Substitutions in a nanobody against excinuclease ABC subunit A

Target, bacterial excinuclease ABC subunit A: MIQSFKCKDTQALYEGSSPRRFKAFVAVAERKLAQLDAAQTLDFLKAPPGNRLEALKGDRKGQHSIRINDQWRICFAWSVVGPVDVEIVDYH

Starting nanobody, numbered sequentially rather than by an antibody scheme: QLQLVESGGGLVQAGGSMRLSCAASGTISDYSMGWHRQAPGKQRELVAKINSYATKYDDSVKGRFTISRDNTKNTVYLQMNSLKVEDTAVYYCAAIYVSPDFSRYWGQGTQVTVSS

Predicted starting complex, target first:
Amino acid sequence: MIQSFKCKDTQALYEGSSPRRFKAFVAVAERKLAQLDAAQTLDFLKAPPGNRLEALKGDRKGQHSIRINDQWRICFAWSVVGPVDVEIVDYH
Amino acid sequence: QLQLVESGGGLVQAGGSMRLSCAASGTISDYSMGWHRQAPGKQRELVAKINSYATKYDDSVKGRFTISRDNTKNTVYLQMNSLKVEDTAVYYCAAIYVSPDFSRYWGQGTQVTVSS
């Protein structure tokens, strides 16, 4: 289960709101956050393949992402109790 | 379509206890179930959630509230102890199914009012 959010807008979307900057993809982001919340392991997120589960590098080393679309991703760290510091990130 | 009906809300004095129930119209064993609340002038917030292997609570309710489920009765409960005035809100039951297709259902809500 998701334990924490790094972004208040991401948390608001998860809790059923439609933040203005995410409006174009709210439905997709909601589904992906629900998948992340249901995941018992990282490997659960490899399906569907469109998630494009990726271990991040550089400034985000220790984090992972799943894809919303060509521009936006959900980034998170995987803790022993589940996903933490979840945020929707603009990723060109 | 899954229908959710909350019950058990009402008026309670601060320090008291209350148990909310959420009766589902069908099998809930494959759903992630949760309780949310919305106080006047505030955004809806997660209170507690339960799936097949975990529970999670908002920090403001930890140690006071307990979520549980009875899959044989298709019912989810929220036991609320040591109630505070700030717990006053409309409480909503939610059900989320993620595979094979995403579905999300909300109940109509039940009012909980905590008086000092």

All structures and binding effects here were computed, and none was tested experimentally.

1. The first step combined Ala54Val and Ile96Met in the binder. Ala54, in CDR2, rested against target Met1, while Ile96, in CDR3, grazed target Ala34. The call on predicted binding was far worse than the start, which remained the working design. No reliable pose emerged. Crowding near Met1 was plausible, but neither substitution was tested alone.

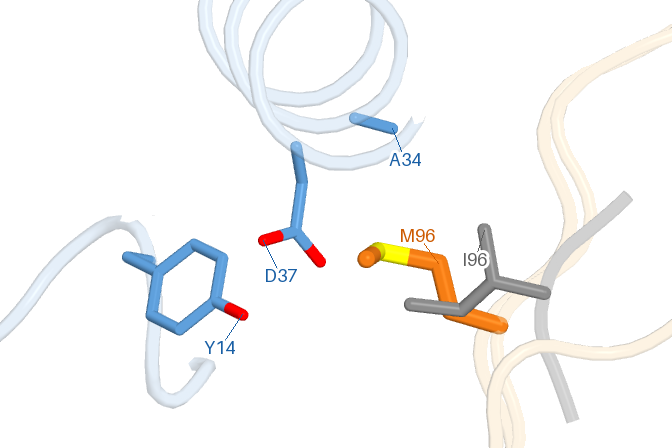
Ile96Met near target Tyr14, Ala34 and Asp37, with the old side chain gray, the new one orange and target residues blue. In every panel, a dashed line is a polar contact in that particular model; only those that persist from model to model count as bonds in the text.

2. Arg104Lys changed a CDR3 residue that lay against target Glu30 and formed a salt bridge with it. This variant was predicted to bind more tightly and became the working design. Lysine kept the bridge without the packing, and binder Lys56 lost contact with target Gln3. Charge apparently mattered more than bulk, though the contacts did not explain the gain.

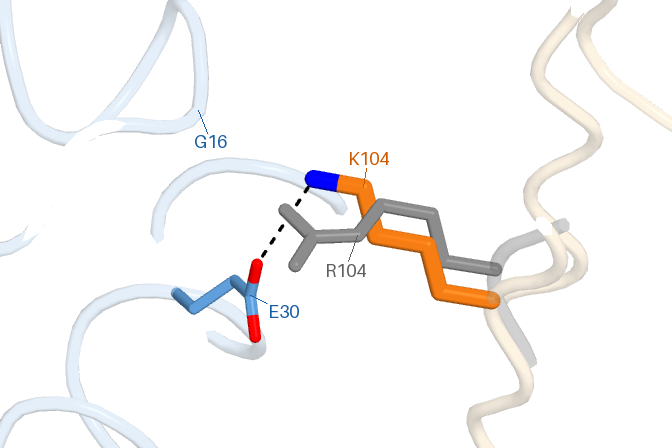
Arg104Lys with target Gly16 and Glu30.

3. Ser52Leu and Ala54Gly altered CDR2, where Ser52 brushed target Gln40 and Ala54 met target Met1. Against the working design, modelled binding was judged worse. Leu52 found no lasting contact, Gly54 hardly reached Met1, and binder Tyr53 lost its hydrogen bonds to the target backbone, although Lys104 gained packing with target Glu30. The pair may have shifted the loop.

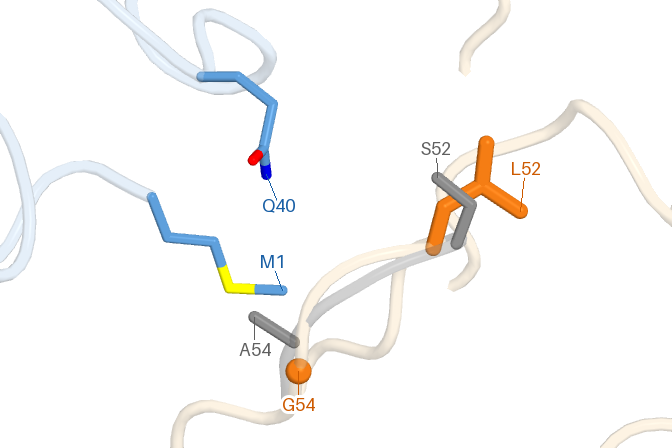
Ala54Gly and Ser52Leu with target Met1 and Gln40.

4. Tyr53Gly came with Thr55Gly, both in CDR2. Tyr53 hydrogen-bonded to the backbone of target Met1, Asp37 and Ala39 and leaned on Gln40, while Thr55 skimmed Met1. The prediction came out far worse. The variant could not be placed reliably, probably because the glycines removed an anchoring side chain and loosened the loop.

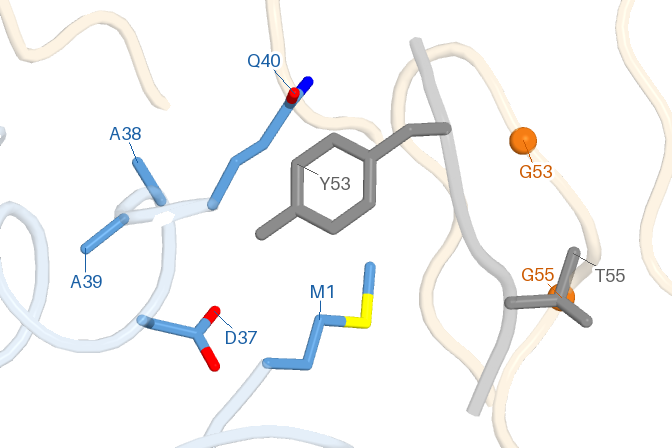
Tyr53Gly and Thr55Gly laid onto the earlier design's pose, with target Met1 and Asp37 through Gln40.

5. Tyr53Phe removed only the hydroxyl from the tyrosine that bonded to the target backbone. The variant was expected to bind less tightly than the working design. Phe53 lay against target Ala38, Ala39 and Gln40 without those hydrogen bonds, and binder Leu46 lost contact with target Glu15. Ring packing apparently could not replace the hydroxyl's interactions.

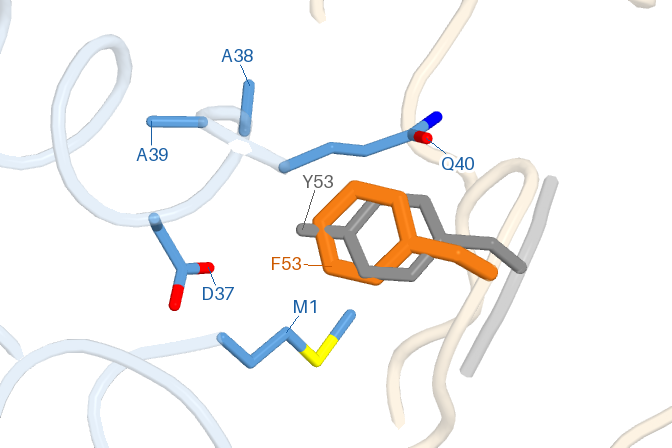
Tyr53Phe with target Met1 and Asp37 through Gln40.

6. Phe102Met replaced a CDR3 ring lying across the target helix at Glu30, Arg31 and Ala34. Compared with the working design, computed binding was far worse. Methionine reached the same residues, and a like-charge approach between binder Asp58 and target Glu15 disappeared, so the contacts did not explain the drop. A rigid, flat ring may cover this helix better than a flexible chain.

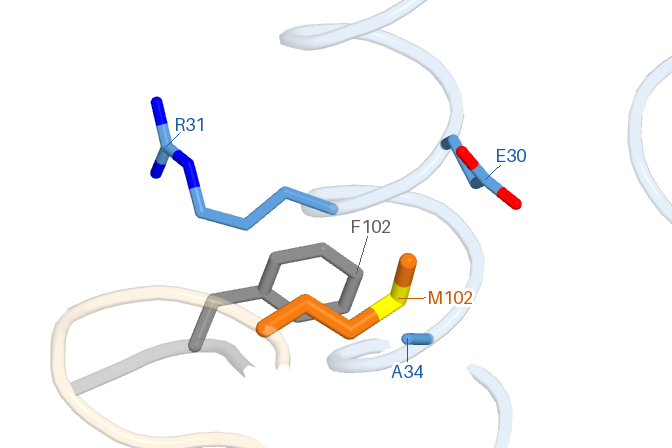
Phe102Met with target Glu30, Arg31 and Ala34.

7. Ala54Arg and Thr55Val changed neighbors of target Met1, which Ala54 contacted firmly and Thr55 only faintly. The call was far worse predicted binding. No dependable pose was found. Arginine may have been too large for alanine's place, though its effect was not isolated.

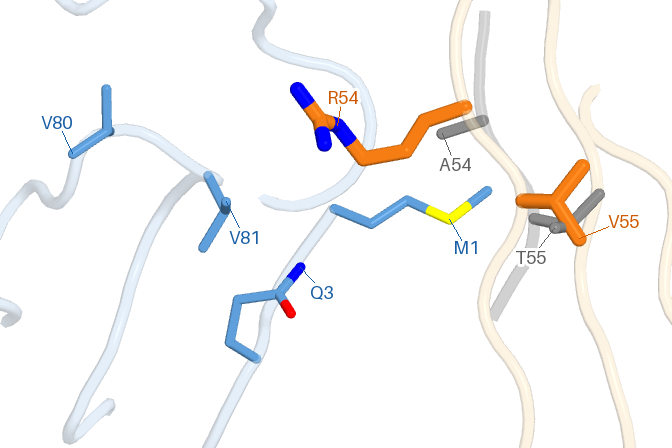
Ala54Arg and Thr55Val with target Met1, Gln3, Val80 and Val81.

8. Asn51Ser shortened a CDR2 side chain that sat against target Met1. This variant was predicted to bind more weakly than the working design. Serine scarcely reached Met1, and hydrogen bonds were lost from binder Lys49 to target Tyr14 and from binder Tyr53 to the target Ala39 backbone. Asparagine probably helped hold its neighbors in position.

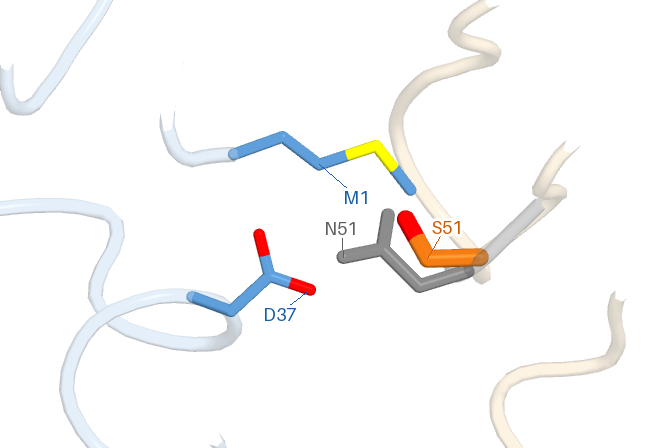
Asn51Ser with target Met1 and Asp37.

9. Lys49Arg was paired with Phe102Tyr. Lys49, in CDR2, contacted target Met1, hydrogen-bonded to Tyr14 and formed a salt bridge with Asp37, while Phe102 covered target Glu30, Arg31 and Ala34. Modelled binding was judged better, and both substitutions entered the working design. Arg49 kept lysine's interactions, Tyr102 retained Arg31 and Ala34, and binder framework Trp106 gained contact with target Gly16. Preserving the charge and the ring likely allowed a better fit, but either substitution could have been responsible.

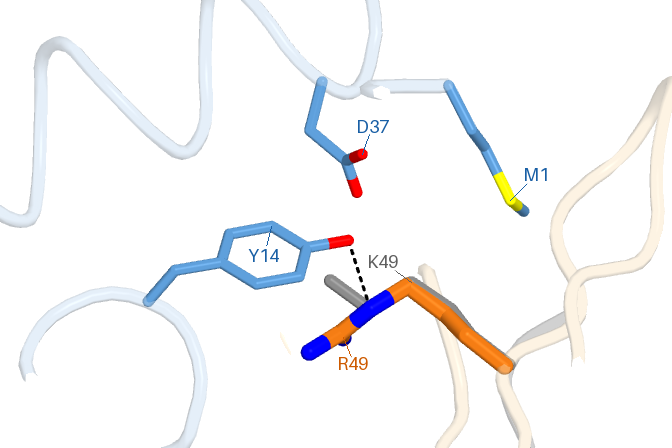
Lys49Arg with target Met1, Tyr14 and Asp37.

10. Asn51Gln and Thr55Val again changed the surroundings of target Met1, which Asn51 pressed against and Thr55 brushed. The computed verdict was worse. Gln51 kept Met1 and added a hydrogen bond to target Asp37, Val55 stayed peripheral, and binder Lys56 gained contact with Met1. These gains left the decline unexplained.

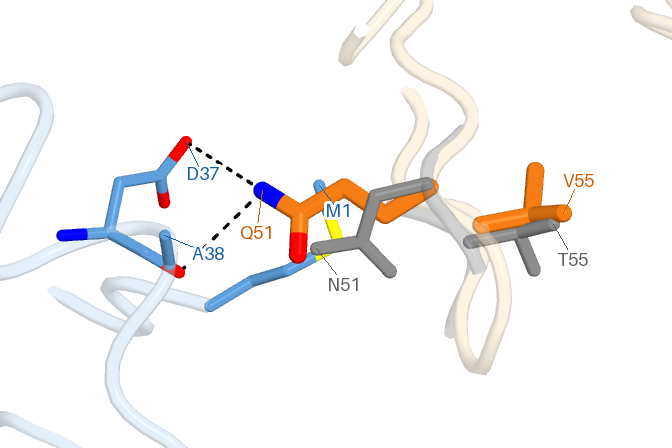
Asn51Gln and Thr55Val with target Met1, Asp37 and Ala38.

11. Arg49Lys and Tyr53Lys replaced the binder's partner for target Met1, Tyr14 and Asp37, along with the backbone-bonding ring beside target Gln40. The variant was expected to bind far less tightly than the working design. It had no trustworthy pose. Since Lys49 had been accommodated earlier, Tyr53Lys was the likelier cause.

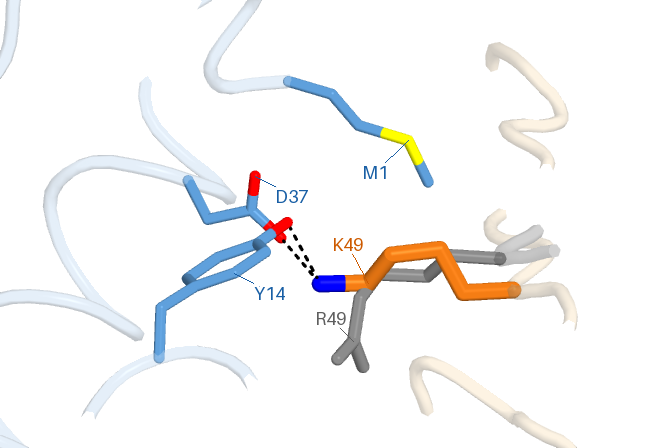
Arg49Lys with target Met1, Tyr14 and Asp37.

12. Ile50Met in CDR2 and Ile96Leu in CDR3 changed residues that only grazed target Met1 and Ala34, respectively. Set against the working design, predicted binding was far worse. Met50 made no stable contact and Leu96 remained marginal. Binder Lys56 traded its hydrogen bond to the target Ile2 backbone for contact with Met1, and binder Trp106 left target Gly16. Altered packing within the nanobody may have displaced them.

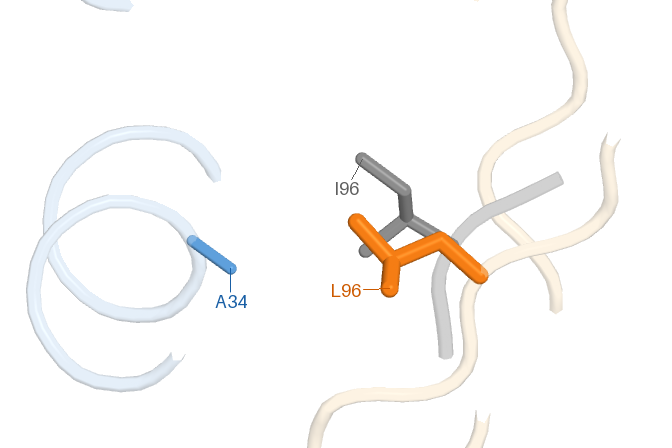
Ile96Leu with target Ala34.

13. Arg49His came with Tyr102Arg. Arg49 engaged target Met1, Tyr14 and Asp37, and Tyr102 rested on target Arg31 and Ala34. The call on modelled binding was far worse. No convincing pose emerged. Histidine, shorter and mostly neutral, would probably lose the salt bridge, while Arg102 would bring positive charge near target Arg31.

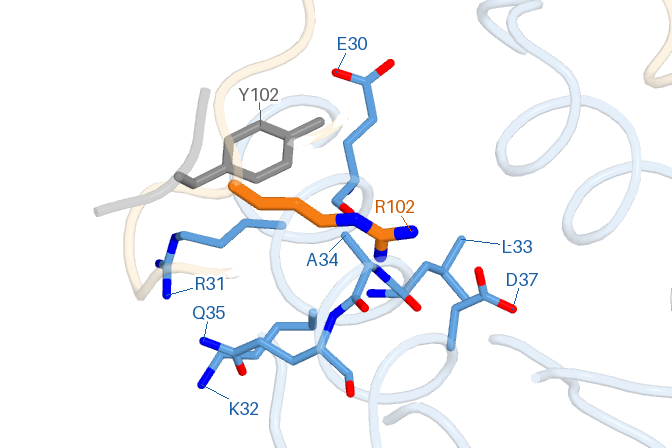
Tyr102Arg laid onto the earlier design's pose, with target Glu30 through Gln35 and Asp37.

14. Tyr53Arg and Lys56Phe replaced CDR2 residues that hydrogen-bonded to the target backbone, Tyr53 at Met1, Asp37 and Ala39, and Lys56 at Ile2. The variant was predicted to bind much more weakly than the working design. Its placement was uncertain, perhaps because both attachments were disturbed together.

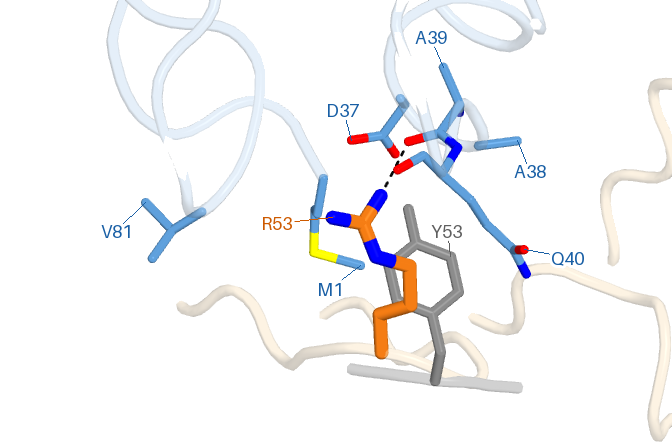
Tyr53Arg with target Met1, Asp37 through Gln40, and Val81.

15. Tyr53Lys was combined with Pro100Asp. Tyr53 held the target backbone and Gln40, whereas Pro100, in CDR3, had no consistent target contact. Relative to the working design, computed binding was judged far worse. There was no reliable pose. This fitted the other tyrosine replacements, although losing proline could also have relaxed CDR3.

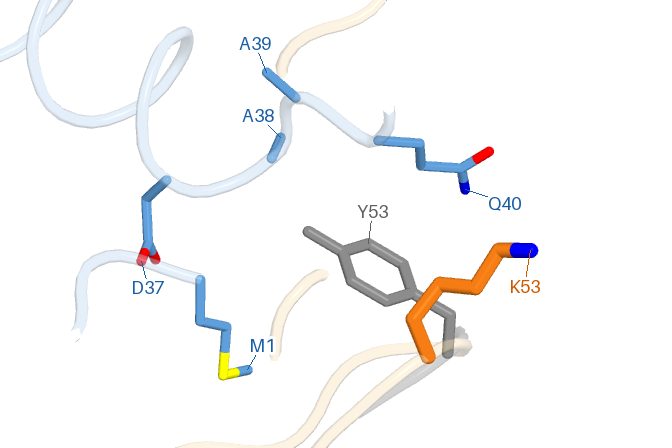
Tyr53Lys with target Met1 and Asp37 through Gln40.

16. Ile50Val accompanied Tyr97Gln. Ile50 lightly touched target Met1, and Tyr97, in CDR3, had no persistent target partner. The call was better predicted binding, and both substitutions joined the working design. Val50 still only brushed Met1, and Gln97 made no lasting contact. Their own contacts did not explain the gain, which may have come from how the loops settled.

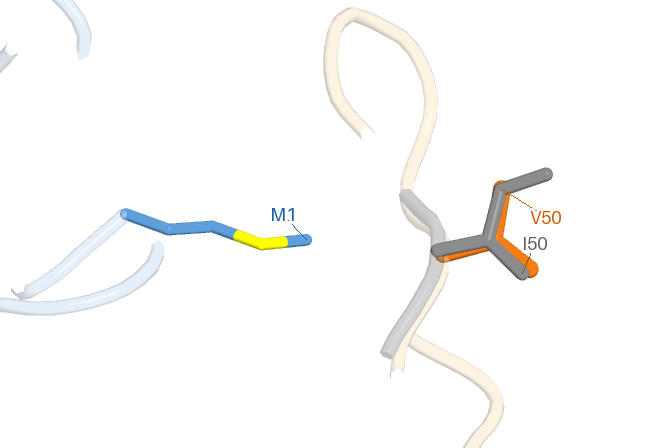
Ile50Val with target Met1.

17. Arg49Lys was tried with Tyr53Ala. By now Arg49 engaged target Met1 and Asp37, while Tyr53 bonded to the backbone of target Met1, Asp37, Ala38 and Ala39 and lay against Ala38 and Gln40. The variant was expected to bind less tightly than the working design. Lys49 kept arginine's contacts, but Ala53 merely grazed Gln40. Binder Ala54 lost Met1, and binder Glu45 approached the like-charged target Glu15. The missing tyrosine seemed the likeliest cause.

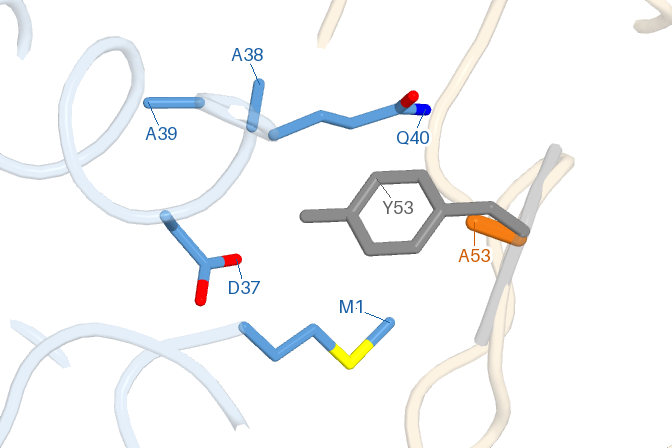
Tyr53Ala with target Met1 and Asp37 through Gln40.

18. Tyr53Asn and Lys56Ile replaced the same backbone-bonding tyrosine and the lysine bonded to target Ile2. Weighed against the working design, modelled binding was far worse. Asn53 contacted and hydrogen-bonded to target Gln40, and Ile56 met target Met1 and Tyr14. Binder Arg49 regained its bond to Tyr14, while binder Trp106 lost target Gly16. The new contacts apparently could not make up for the lost backbone bonds.

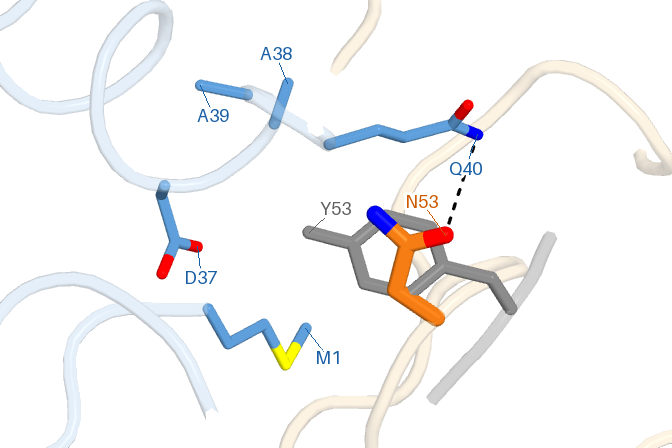
Tyr53Asn with target Met1 and Asp37 through Gln40.

19. Tyr53Arg alone replaced the ring that engaged target Met1 and Asp37 through Gln40. The prediction came out far worse. Arg53 retained only packing against Gln40, and binder Ala54 lost Met1. Although arginine is a good hydrogen-bond donor, it probably lacked the geometry this site required.

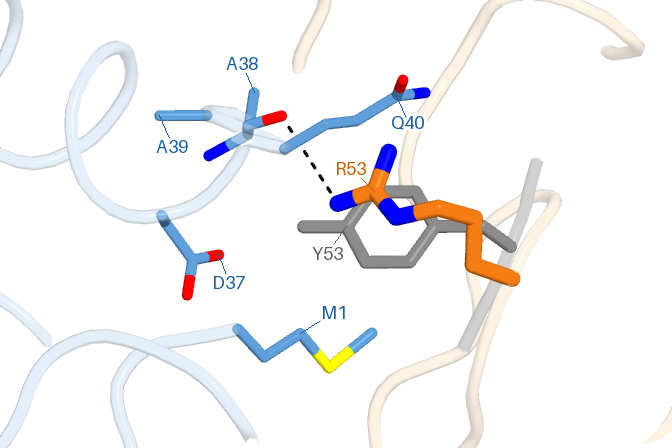
Tyr53Arg with target Met1 and Asp37 through Gln40.

The best design came from step 16 and carried Lys49Arg, Ile50Val, Tyr97Gln, Phe102Tyr and Arg104Lys. It was predicted to bind far better than the start, with a confidently modelled interface.

Final sequence: QLQLVESGGGLVQAGGSMRLSCAASGTISDYSMGWHRQAPGKQRELVARVNSYATKYDDSVKGRFTISRDNTKNTVYLQMNSLKVEDTAVYYCAAIQVSPDYSKYWGQGTQVTVSS

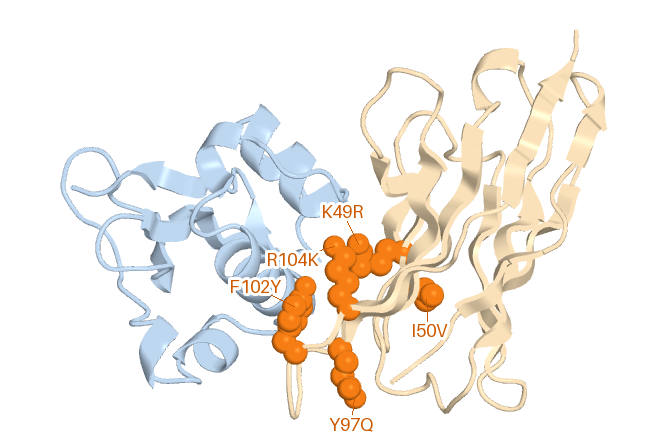
The final complex, with the target pale blue, the binder pale orange and side chains that differ from the start as orange spheres.

For this target, the predictions favored a CDR2 fitted around target Met1 and Asp37 through Gln40. That meant tyrosine at binder position 53 to bond to the target backbone, and a long positive side chain at 49 to pair with target Asp37. Asn51 and Ala54 were preferred beside Met1, as was Lys56 at the target Ile2 backbone, though positions 54 and 56 were changed only in pairs.

Along the target helix, the predictions favored an aromatic ring at binder position 102 over Arg31 and Ala34, and lysine at 104 opposite Glu30. Binder Val98 contacted target Ala34 and Gln35, and framework His36, Leu46 and Trp106 covered target Tyr14 through Gly16, but none of these was varied.

The predictions argued against replacing binder Tyr53, resizing residues 51 or 54, or giving up the ring at 102. Extra contacts did not guarantee better predicted binding, and substitutions at positions with little target contact moved it in both directions.